A minibinder against a JAB domain-containing protein from Solimonas

The surface covered by the binder consisted of one face of a helix, together with a neighbouring strand and loop, on a JAB domain-containing protein from Solimonas. The binder was a helical miniprotein of 67 residues. All structures and binding effects described here were computed, and none was measured.

Target sequence: MVTETALILPRRLALRILAAAQNAAPGRTAGVVGSDSDGPVAFMQLRNGAQQTETQLVHSSGDIQAARFALDGRGLGLWAYVVSHPAGPAEPKAEDFRLSPYPDAVHLVISLSTKGVLEMRAWQRIGAEPRERVLKIRD

Starting binder sequence: MSREEKRRLVEELIEENREEFEELYRRNGGRLSPSQLVAKLLDAAYDKGDEELINNVWDVALELVEQ

Predicted structure:
């Protein structure tokens, strides 16, 4: 196993992210996790700019600018970008990184496809391909 | 939305979430910057879950950024 520092996400944020993904299903959820010097503290949803019939997540430059403005207003940096796959595994598709407003960030990928189990896994592009990061949920 | 309609939307969201806005105001020395306002308005809109409201609040956010 390549030794990398585990990503630590508070349970309250993980639950908020999963709830957002559940509430949007069968539509996709996107968002950002903001952090201070002590780690992730806030989740902020992004609206999807794609038409209802499309499976892509698209964000206007205006919305991305407003999201950055909002994070700055809370004194937060970007910790992760969040996407959901309501019907697929908690794995990125090629378009998730290609269309991401934050291609170098950690991507938290949410799956709702497993009944009774909501799955969240973390991925980050290192080189050409995303690699999974160890994610731990802290009480 | 007209300017007046956006003002009413903001006022309604603040009133519906008064305790949270008062806490934010206190925490920030009796002030809310446009960026802090945007952050809280979006949070409040998503807590309600109304898609039309969320989109209207995003449009308000875009205008606040432009100021």
């Amino acid at each position: 196993m390549v030794t990398e520092t585990a990503l630590i996400l508070p349970r309250r944020l993980a639950l908020r992210i999963l709830a957002a993904a559940q509430n949007a299903a069968p539509g996709r959820t996107a968002g950002v996790v903001g952090s201070d010097s002590d780690g992730p503290v806030a989740f902020m949803q992004l609206r999807n700019g794609a038409q209802q019939t499309e499976t892509q997540l698209v964000h206007s430059s205006g919305d991305i600018q407003a999201a950055r403005f909002a994070l700055d207003g809370r004194g937060l940096g970007l910790w992760a970008y969040v996407v959901s796959h309501p019907a697929g595994p908690a794995e990125p598709k090629a378009e998730d990184f290609r269309l991401s407003p934050y291609p170098d960030a950690v991507h938290l990928v949410i799956s709702l496809s497993t009944k009774g189990v909501l799955e969240m896994r973390a991925w980050q592009r290192i080189g050409a391909e995303p690699r999974e990061r160890v994610l731990k949920i802290r009480d | 939305m007209s300017r007046e309609e956006k003002r009413r939307l903001v006022e309604e969201l603040i009133e519906e979430n008064r305790e949270e806005f008062e806490e934010l105001y206190r925490r920030n020395g009796g002030r809310l910057s446009p960026s802090q306002l945007v952050a809280k308005l979006l949070d409040a809109a998503y807590d309600k879950g109304d898609e039309e409201l969320i989109n209207n609040v995003w449009d308000v956010a875009l205008e606040l950024v432009e100021q």

The target helix presented small residues (Gly62, Ala66, Ala70, Gly73) among larger ones (Asp63, Gln65, Phe69, Asp72, Arg74). Beside it lay Met44 and Gln45 on the strand and Leu46 and Arg47 in the loop. In the starting design, the binder's second helix met Phe69 through Pro34, Ser35 and Val38, and reached the strand through Tyr46. Its third helix placed Trp58 between the target's helix and loop, while Asn55 and Asp59 engaged Arg47. Each variant was made from, and compared with, the best design up to that point, called the working design.

1. Ser35 to Lys, in the binder's second helix, was combined with Val65 to Ala, in its third. The model predicted improved binding. Ser35 had touched only the target's Phe69, whereas the longer, positively charged lysine kept that contact and formed a salt bridge with Asp72. Ala65 stayed against the target's Ala66 and Phe69 but fell short of Gln65. Elsewhere, the binder's Leu62 gained contact with Asp63, and Trp58 lost contact with Met44. The new charge pair was a plausible source of the gain, although the two replacements were not separated. Both were carried into the working design.

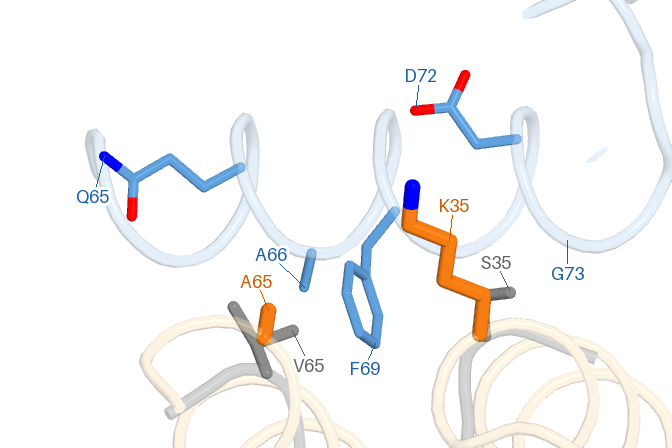
Ser35 to Lys and Val65 to Ala near the target's Gln65, Ala66, Phe69 and Asp72, with old side chains in gray, new ones in orange and target residues in blue. Here and below, any dashes link polar atoms that lie close in one sampled model; the text follows the consensus of the predictions, so the two can differ.

2. The binder's Lys35 to Tyr counted as a heavy loss for predicted binding. No reliable bound arrangement emerged, so the new contacts could not be read. Tyrosine lacks the charge that had paired lysine with the target's Asp72, which suggested that this position was better served by a flexible cation than by an aromatic ring. Lys35 was retained.

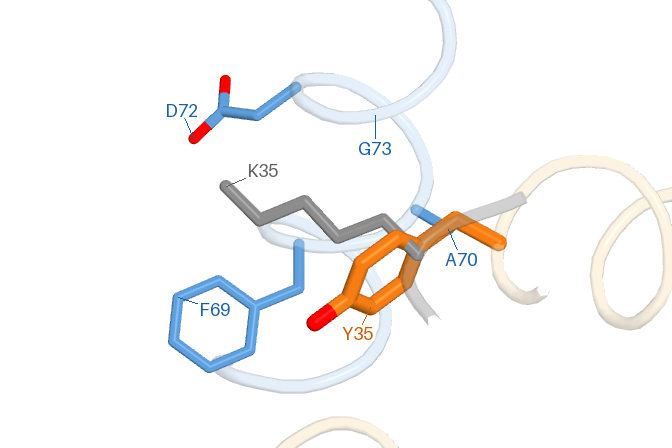
Lys35 to Tyr, shown with the target's Phe69, Ala70, Asp72 and Gly73.

3. Ala39 to Ile in the binder's second helix, with Leu64 to Phe in its third, probably weakened binding severely, according to the model. The variant could not be placed on the target with confidence. Ala39 had sat against the target's Ala70 and Arg74, with a backbone hydrogen bond to the latter, while Leu64 had only grazed Phe69. A branched side chain may have been too large for the close approach at position 39, but either replacement could have contributed. Neither was kept.

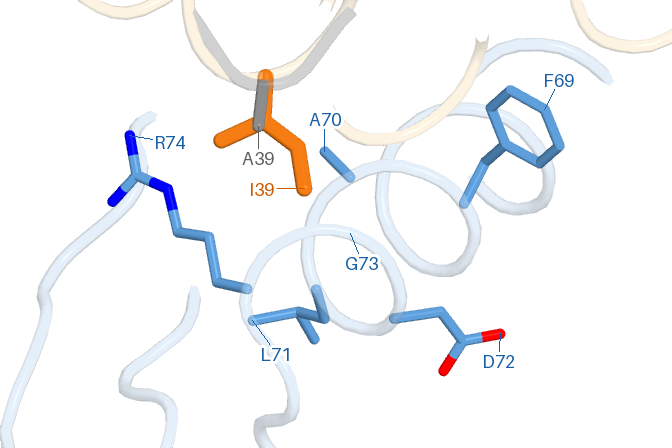
Ala39 to Ile, laid onto the earlier design's pose, beside the target's Phe69, Ala70, Gly73 and Arg74.

4. For the binder's Tyr46 to Gly with Trp58 to Tyr, the computed result was greatly impaired binding. Glycine gave up the packing against the target's Gln45 and only brushed Arg16. Tyr58 kept the tryptophan's neighbours (Leu46, Arg47, Asp63 and Ala66) and added packing and a hydrogen bond to Gln45, the bond going to its backbone. The binder's Asp47 gained a salt bridge to Arg16 and Asn55 settled against Arg47, but Leu62 and Ala65 lost contact with Asp63 and Ala66, respectively. The new polar bonds apparently did not make up for a smaller ring and a missing side chain, and glycine may also have loosened the helix. The pair was discarded.

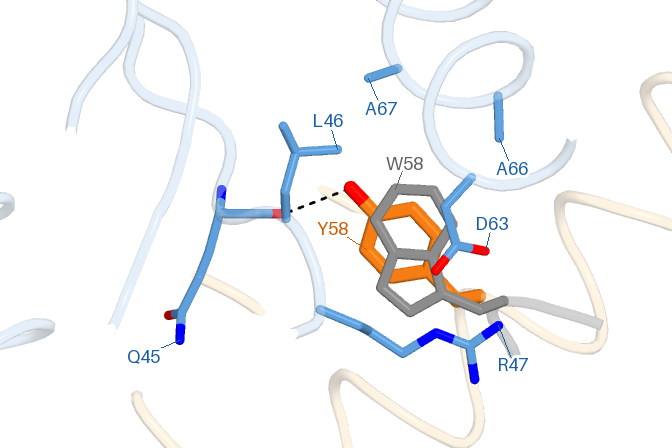
Trp58 to Tyr among the target's Gln45, Leu46, Arg47, Asp63 and Ala66.

5. Lys35 to Tyr together with Tyr46 to His, both in the binder's second helix, ranked as a major setback for predicted binding. The model found no dependable pose. The replacements removed the charge facing the target's Asp72 and shortened the ring facing Gln45. Because Tyr35 alone had produced a similar result, little could be learned about histidine. The working design was unchanged.

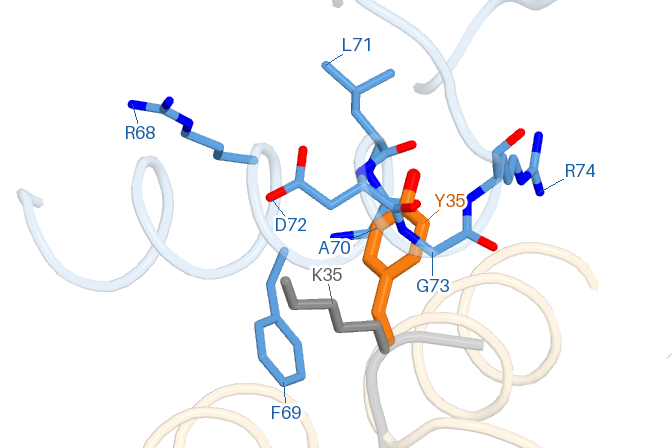
Lys35 to Tyr, laid onto the earlier design's pose, near the target's Phe69, Asp72 and Gly73.

6. The binder's Tyr46 to Leu, made alone, was expected to weaken binding. Tyrosine had rested against the target's Gln45, whereas leucine made only glancing contact with Met44 and Gln45. The binder's Leu62 also lost contact with Asp63. A shorter, purely hydrocarbon side chain seemed poorly matched to this polar part of the strand, and Tyr46 stayed.

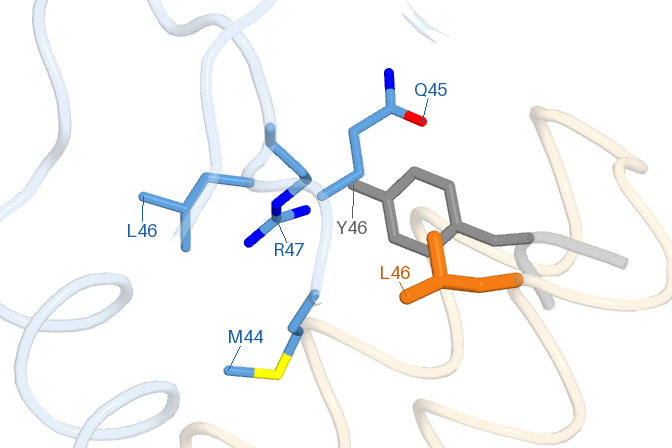
Tyr46 to Leu beside the target's Met44, Gln45, Leu46 and Arg47.

7. For Leu62 to Val, in the binder's third helix, the calculation gave improved binding. Leucine had touched the target's Gly62 and Asp63, and valine touched only Gly62. Glycine leaves the backbone of a helix exposed, so a compact side chain may have seated more comfortably there. The contacts alone did not explain the gain, since the Asp63 contact had also vanished in poorer variants. Val62 entered the working design.

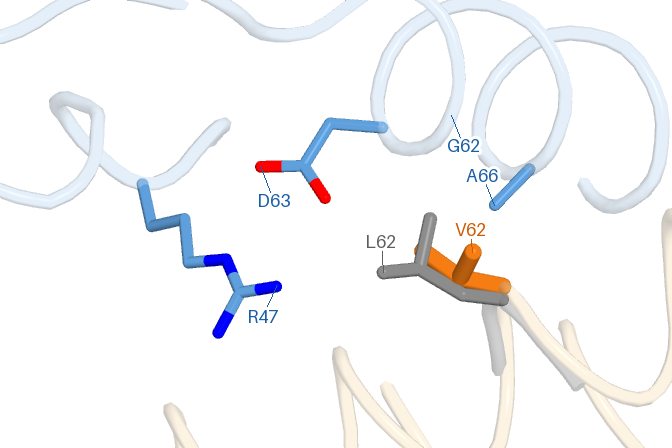
Leu62 to Val facing the target's Gly62, Asp63 and Ala66.

8. Val38 to Ala in the binder's second helix, with Glu66 to Gln in its third, was judged about neutral for predicted binding. Alanine still touched the target's Phe69 but no longer reached Ala70. Residue 66 only skimmed the target's Gln65, whether charged or not. The extra reach of valine therefore appeared dispensable in this combination. Neither replacement was adopted.

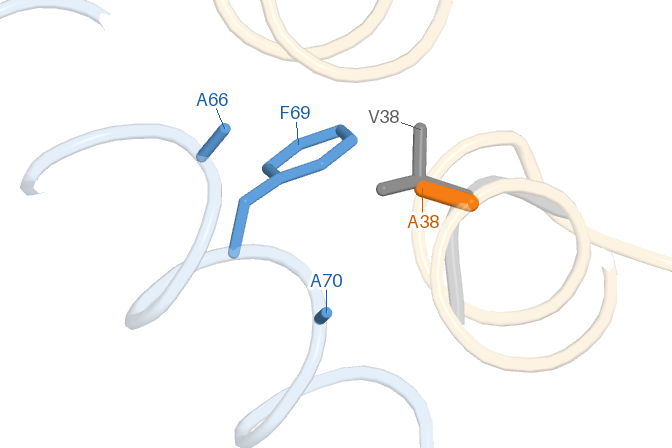
Val38 to Ala next to the target's Ala66, Phe69 and Ala70.

9. The binder's Ala39 to Thr, with Val62 returned to Leu, was likely to damage binding greatly, by the model's estimate. No trustworthy complex was obtained. The reversion undid an earlier gain opposite the target's Gly62, but Leu62 had been compatible with a bound pose, and this variant differed from variant 1 only by Thr39. Threonine, like isoleucine, branches close to the backbone, and it plausibly crowded the target's Ala70 and Arg74. Ala39 and Val62 were retained.

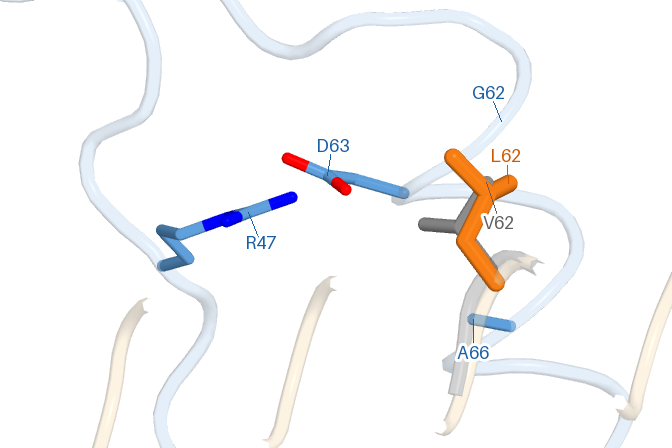
Val62 to Leu, shown with the target's Arg47, Gly62, Asp63 and Ala66.

10. The prediction for the binder's Tyr46 to Gln was essentially unaltered binding. In the working design, tyrosine lay against the target's Gln45 and hydrogen-bonded to its backbone. Glutamine likewise packed against Gln45 and hydrogen-bonded to it, although the binder's Ala39 lost its backbone bond to Arg74. Set beside the leucine result, this suggested that reach and a polar tip mattered more than an aromatic ring. With no clear gain, tyrosine remained.

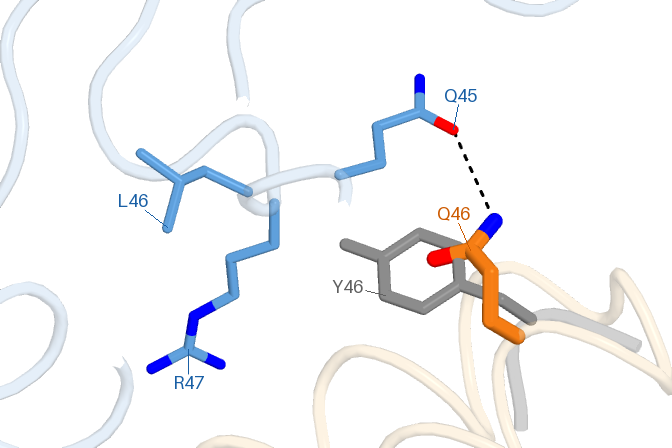
Tyr46 to Gln beside the target's Gln45, Leu46 and Arg47.

11. Ser33 to Thr, in the loop before the binder's second helix, together with Glu66 to Gln, rated as neither gain nor loss for computed binding. Neither serine nor threonine made lasting contact with the target, and residue 66 again stayed at the fringe of the target's Gln65. The bond from the binder's Ala39 to Arg74 disappeared without evident cost. These conservative replacements at the margin of the interface were not carried forward.

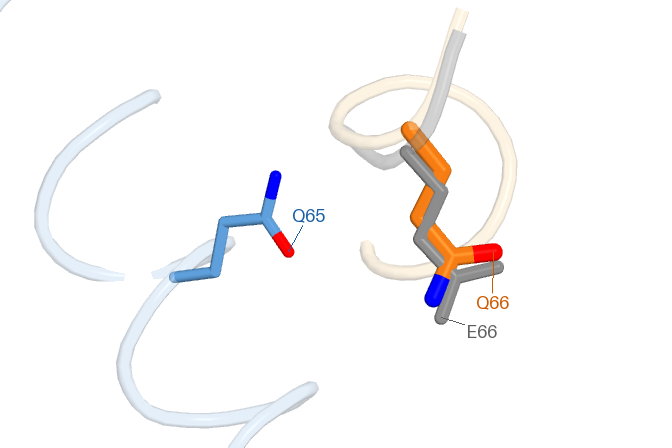
Glu66 to Gln near the target's Gln65.

12. Lys40 to Ile, in the binder's second helix, probably impaired binding, as modelled. Neither side chain held a contact with the target. The neighbouring Ala39 lost its backbone bond to the target's Arg74, but that had also happened in neutral variants, so the contacts left the decline unexplained. An indirect effect on the helix was possible, since isoleucine is less suited to helices than lysine. Lys40 was kept.

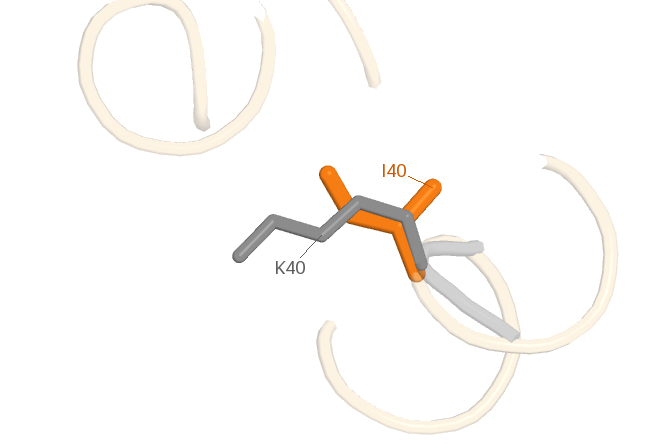
Lys40 to Ile, with no target residue near enough to be drawn.

13. For Glu23 to Ala in the binder's first helix, combined with Tyr46 to Gln, the model returned roughly unchanged binding. Position 23 stayed clear of the target before and after. Gln46 again took over the packing and hydrogen bonding to the target's Gln45, and the bond between the binder's Ala39 and Arg74 was again absent. The result supported glutamine as a substitute for tyrosine, but did not displace the working design.

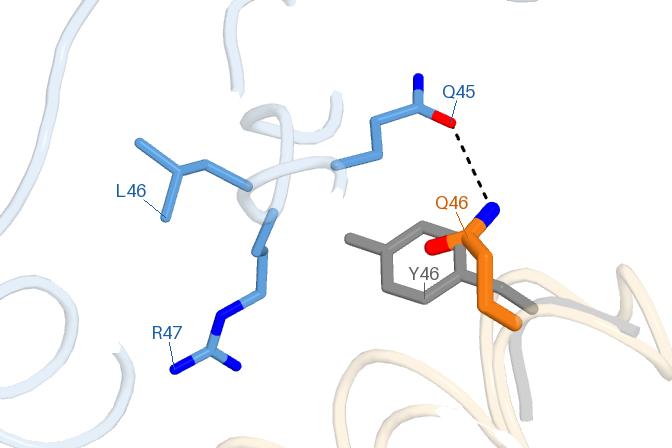
Tyr46 to Gln, shown with the target's Gln45, Leu46 and Arg47.

14. The binder's Glu23 to Ala, taken alone, was also about neutral for predicted binding. Neither residue engaged the target, and the interface contacts were undisturbed. The charge at this position appeared to contribute little to recognition, and the replacement was not adopted.

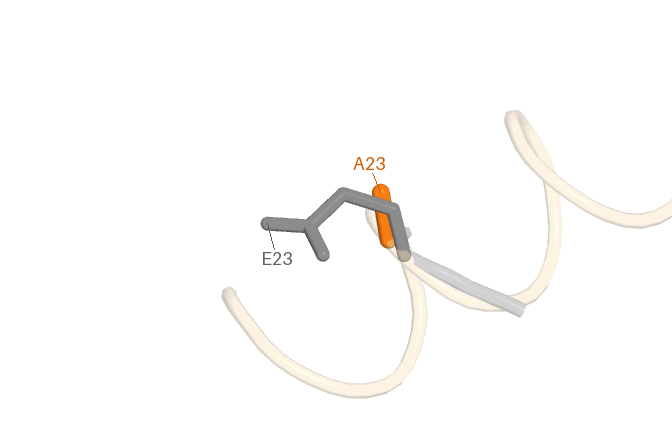
Glu23 to Ala, with no target residue within drawing range.

15. The binder's Lys35 to Tyr with Leu64 to Phe was expected to reduce binding. This time a pose was obtained, in which Tyr35 lay against the target's Phe69 and Asp72 but formed no salt bridge. Phe64 lost even the light touch that leucine had made on Phe69. The binder's Val38 shifted from Ala70 to Ala66, Val62 moved from Gly62 to Gln65 and Ala66, and Ala39 lost its bond to Arg74. Tyrosine could thus fit in a shifted interface, and the missing charge pair was a likely cost, although Phe64 may have shared responsibility. Neither replacement was kept.

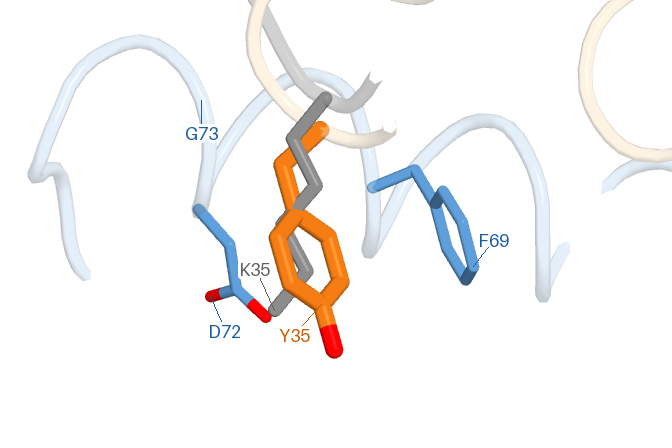
Lys35 to Tyr against the target's Phe69, Asp72 and Gly73.

16. For the binder's Tyr46 to Leu with Trp58 to Val, the computed outcome was severely impaired binding. The model could not settle on a bound position. Tryptophan had spanned the target's Leu46, Arg47, Asp63, Ala66 and Ala67, a surface that valine was presumably too small to cover. Leucine also could not supply the hydrogen bond to Gln45. Leu46 alone had been less damaging in an earlier background, which hinted at an added cost from Val58, though that replacement was never isolated. Both were rejected.

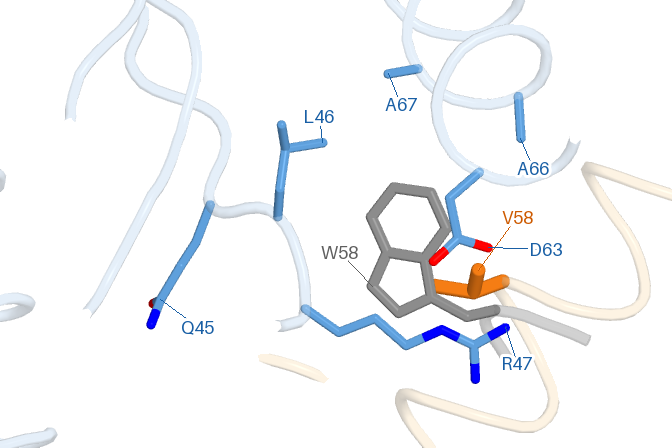
Trp58 to Val, laid onto the earlier design's pose, among the target's Leu46, Arg47, Asp63, Ala66 and Ala67.

The best design overall was variant 7, which carried Ser35 to Lys, Leu62 to Val and Val65 to Ala. Its predicted binding was far better than that of the starting design, and its interface was modelled with confidence.

Final binder sequence: MSREEKRRLVEELIEENREEFEELYRRNGGRLSPKQLVAKLLDAAYDKGDEELINNVWDVAVELAEQ

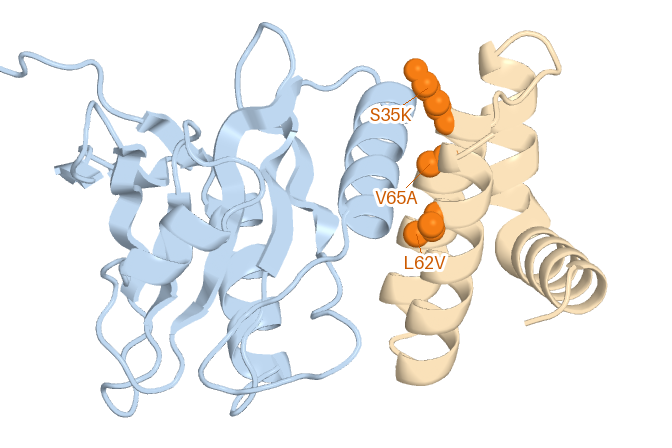
The whole final complex, with the target in pale blue, the binder in pale orange and the side chains that differ from the start as orange spheres.

Against this target, the predictions favored compact side chains facing the helix, flanked by complementary charges. On the binder, that meant alanine at 39 against Ala70 and Arg74, valine over leucine at 62 against Gly62, and Pro34, Val38 and Ala65 around Phe69, with alanine apparently tolerated at 38. Lysine at 35 paired with Asp72, and the final model also contained salt bridges from Asp43 to Arg74 and from Asp59 to Arg47, along with a backbone hydrogen bond between Asn55 and Arg47, though these three binder positions were never varied. The broad ring of Trp58 covered the junction of the target's helix and loop, and position 46 was best served by a long side chain with a polar tip, tyrosine or glutamine, facing Gln45.

The predictions argued against tyrosine at binder position 35, branched residues at 39, leucine at 46 and isoleucine at 40. Glycine at 46, smaller residues at 58 and phenylalanine at 64 appeared only in poorer variants, but always alongside another replacement. The replacements tried at the peripheral positions 23, 33 and 66 offered no predicted advantage.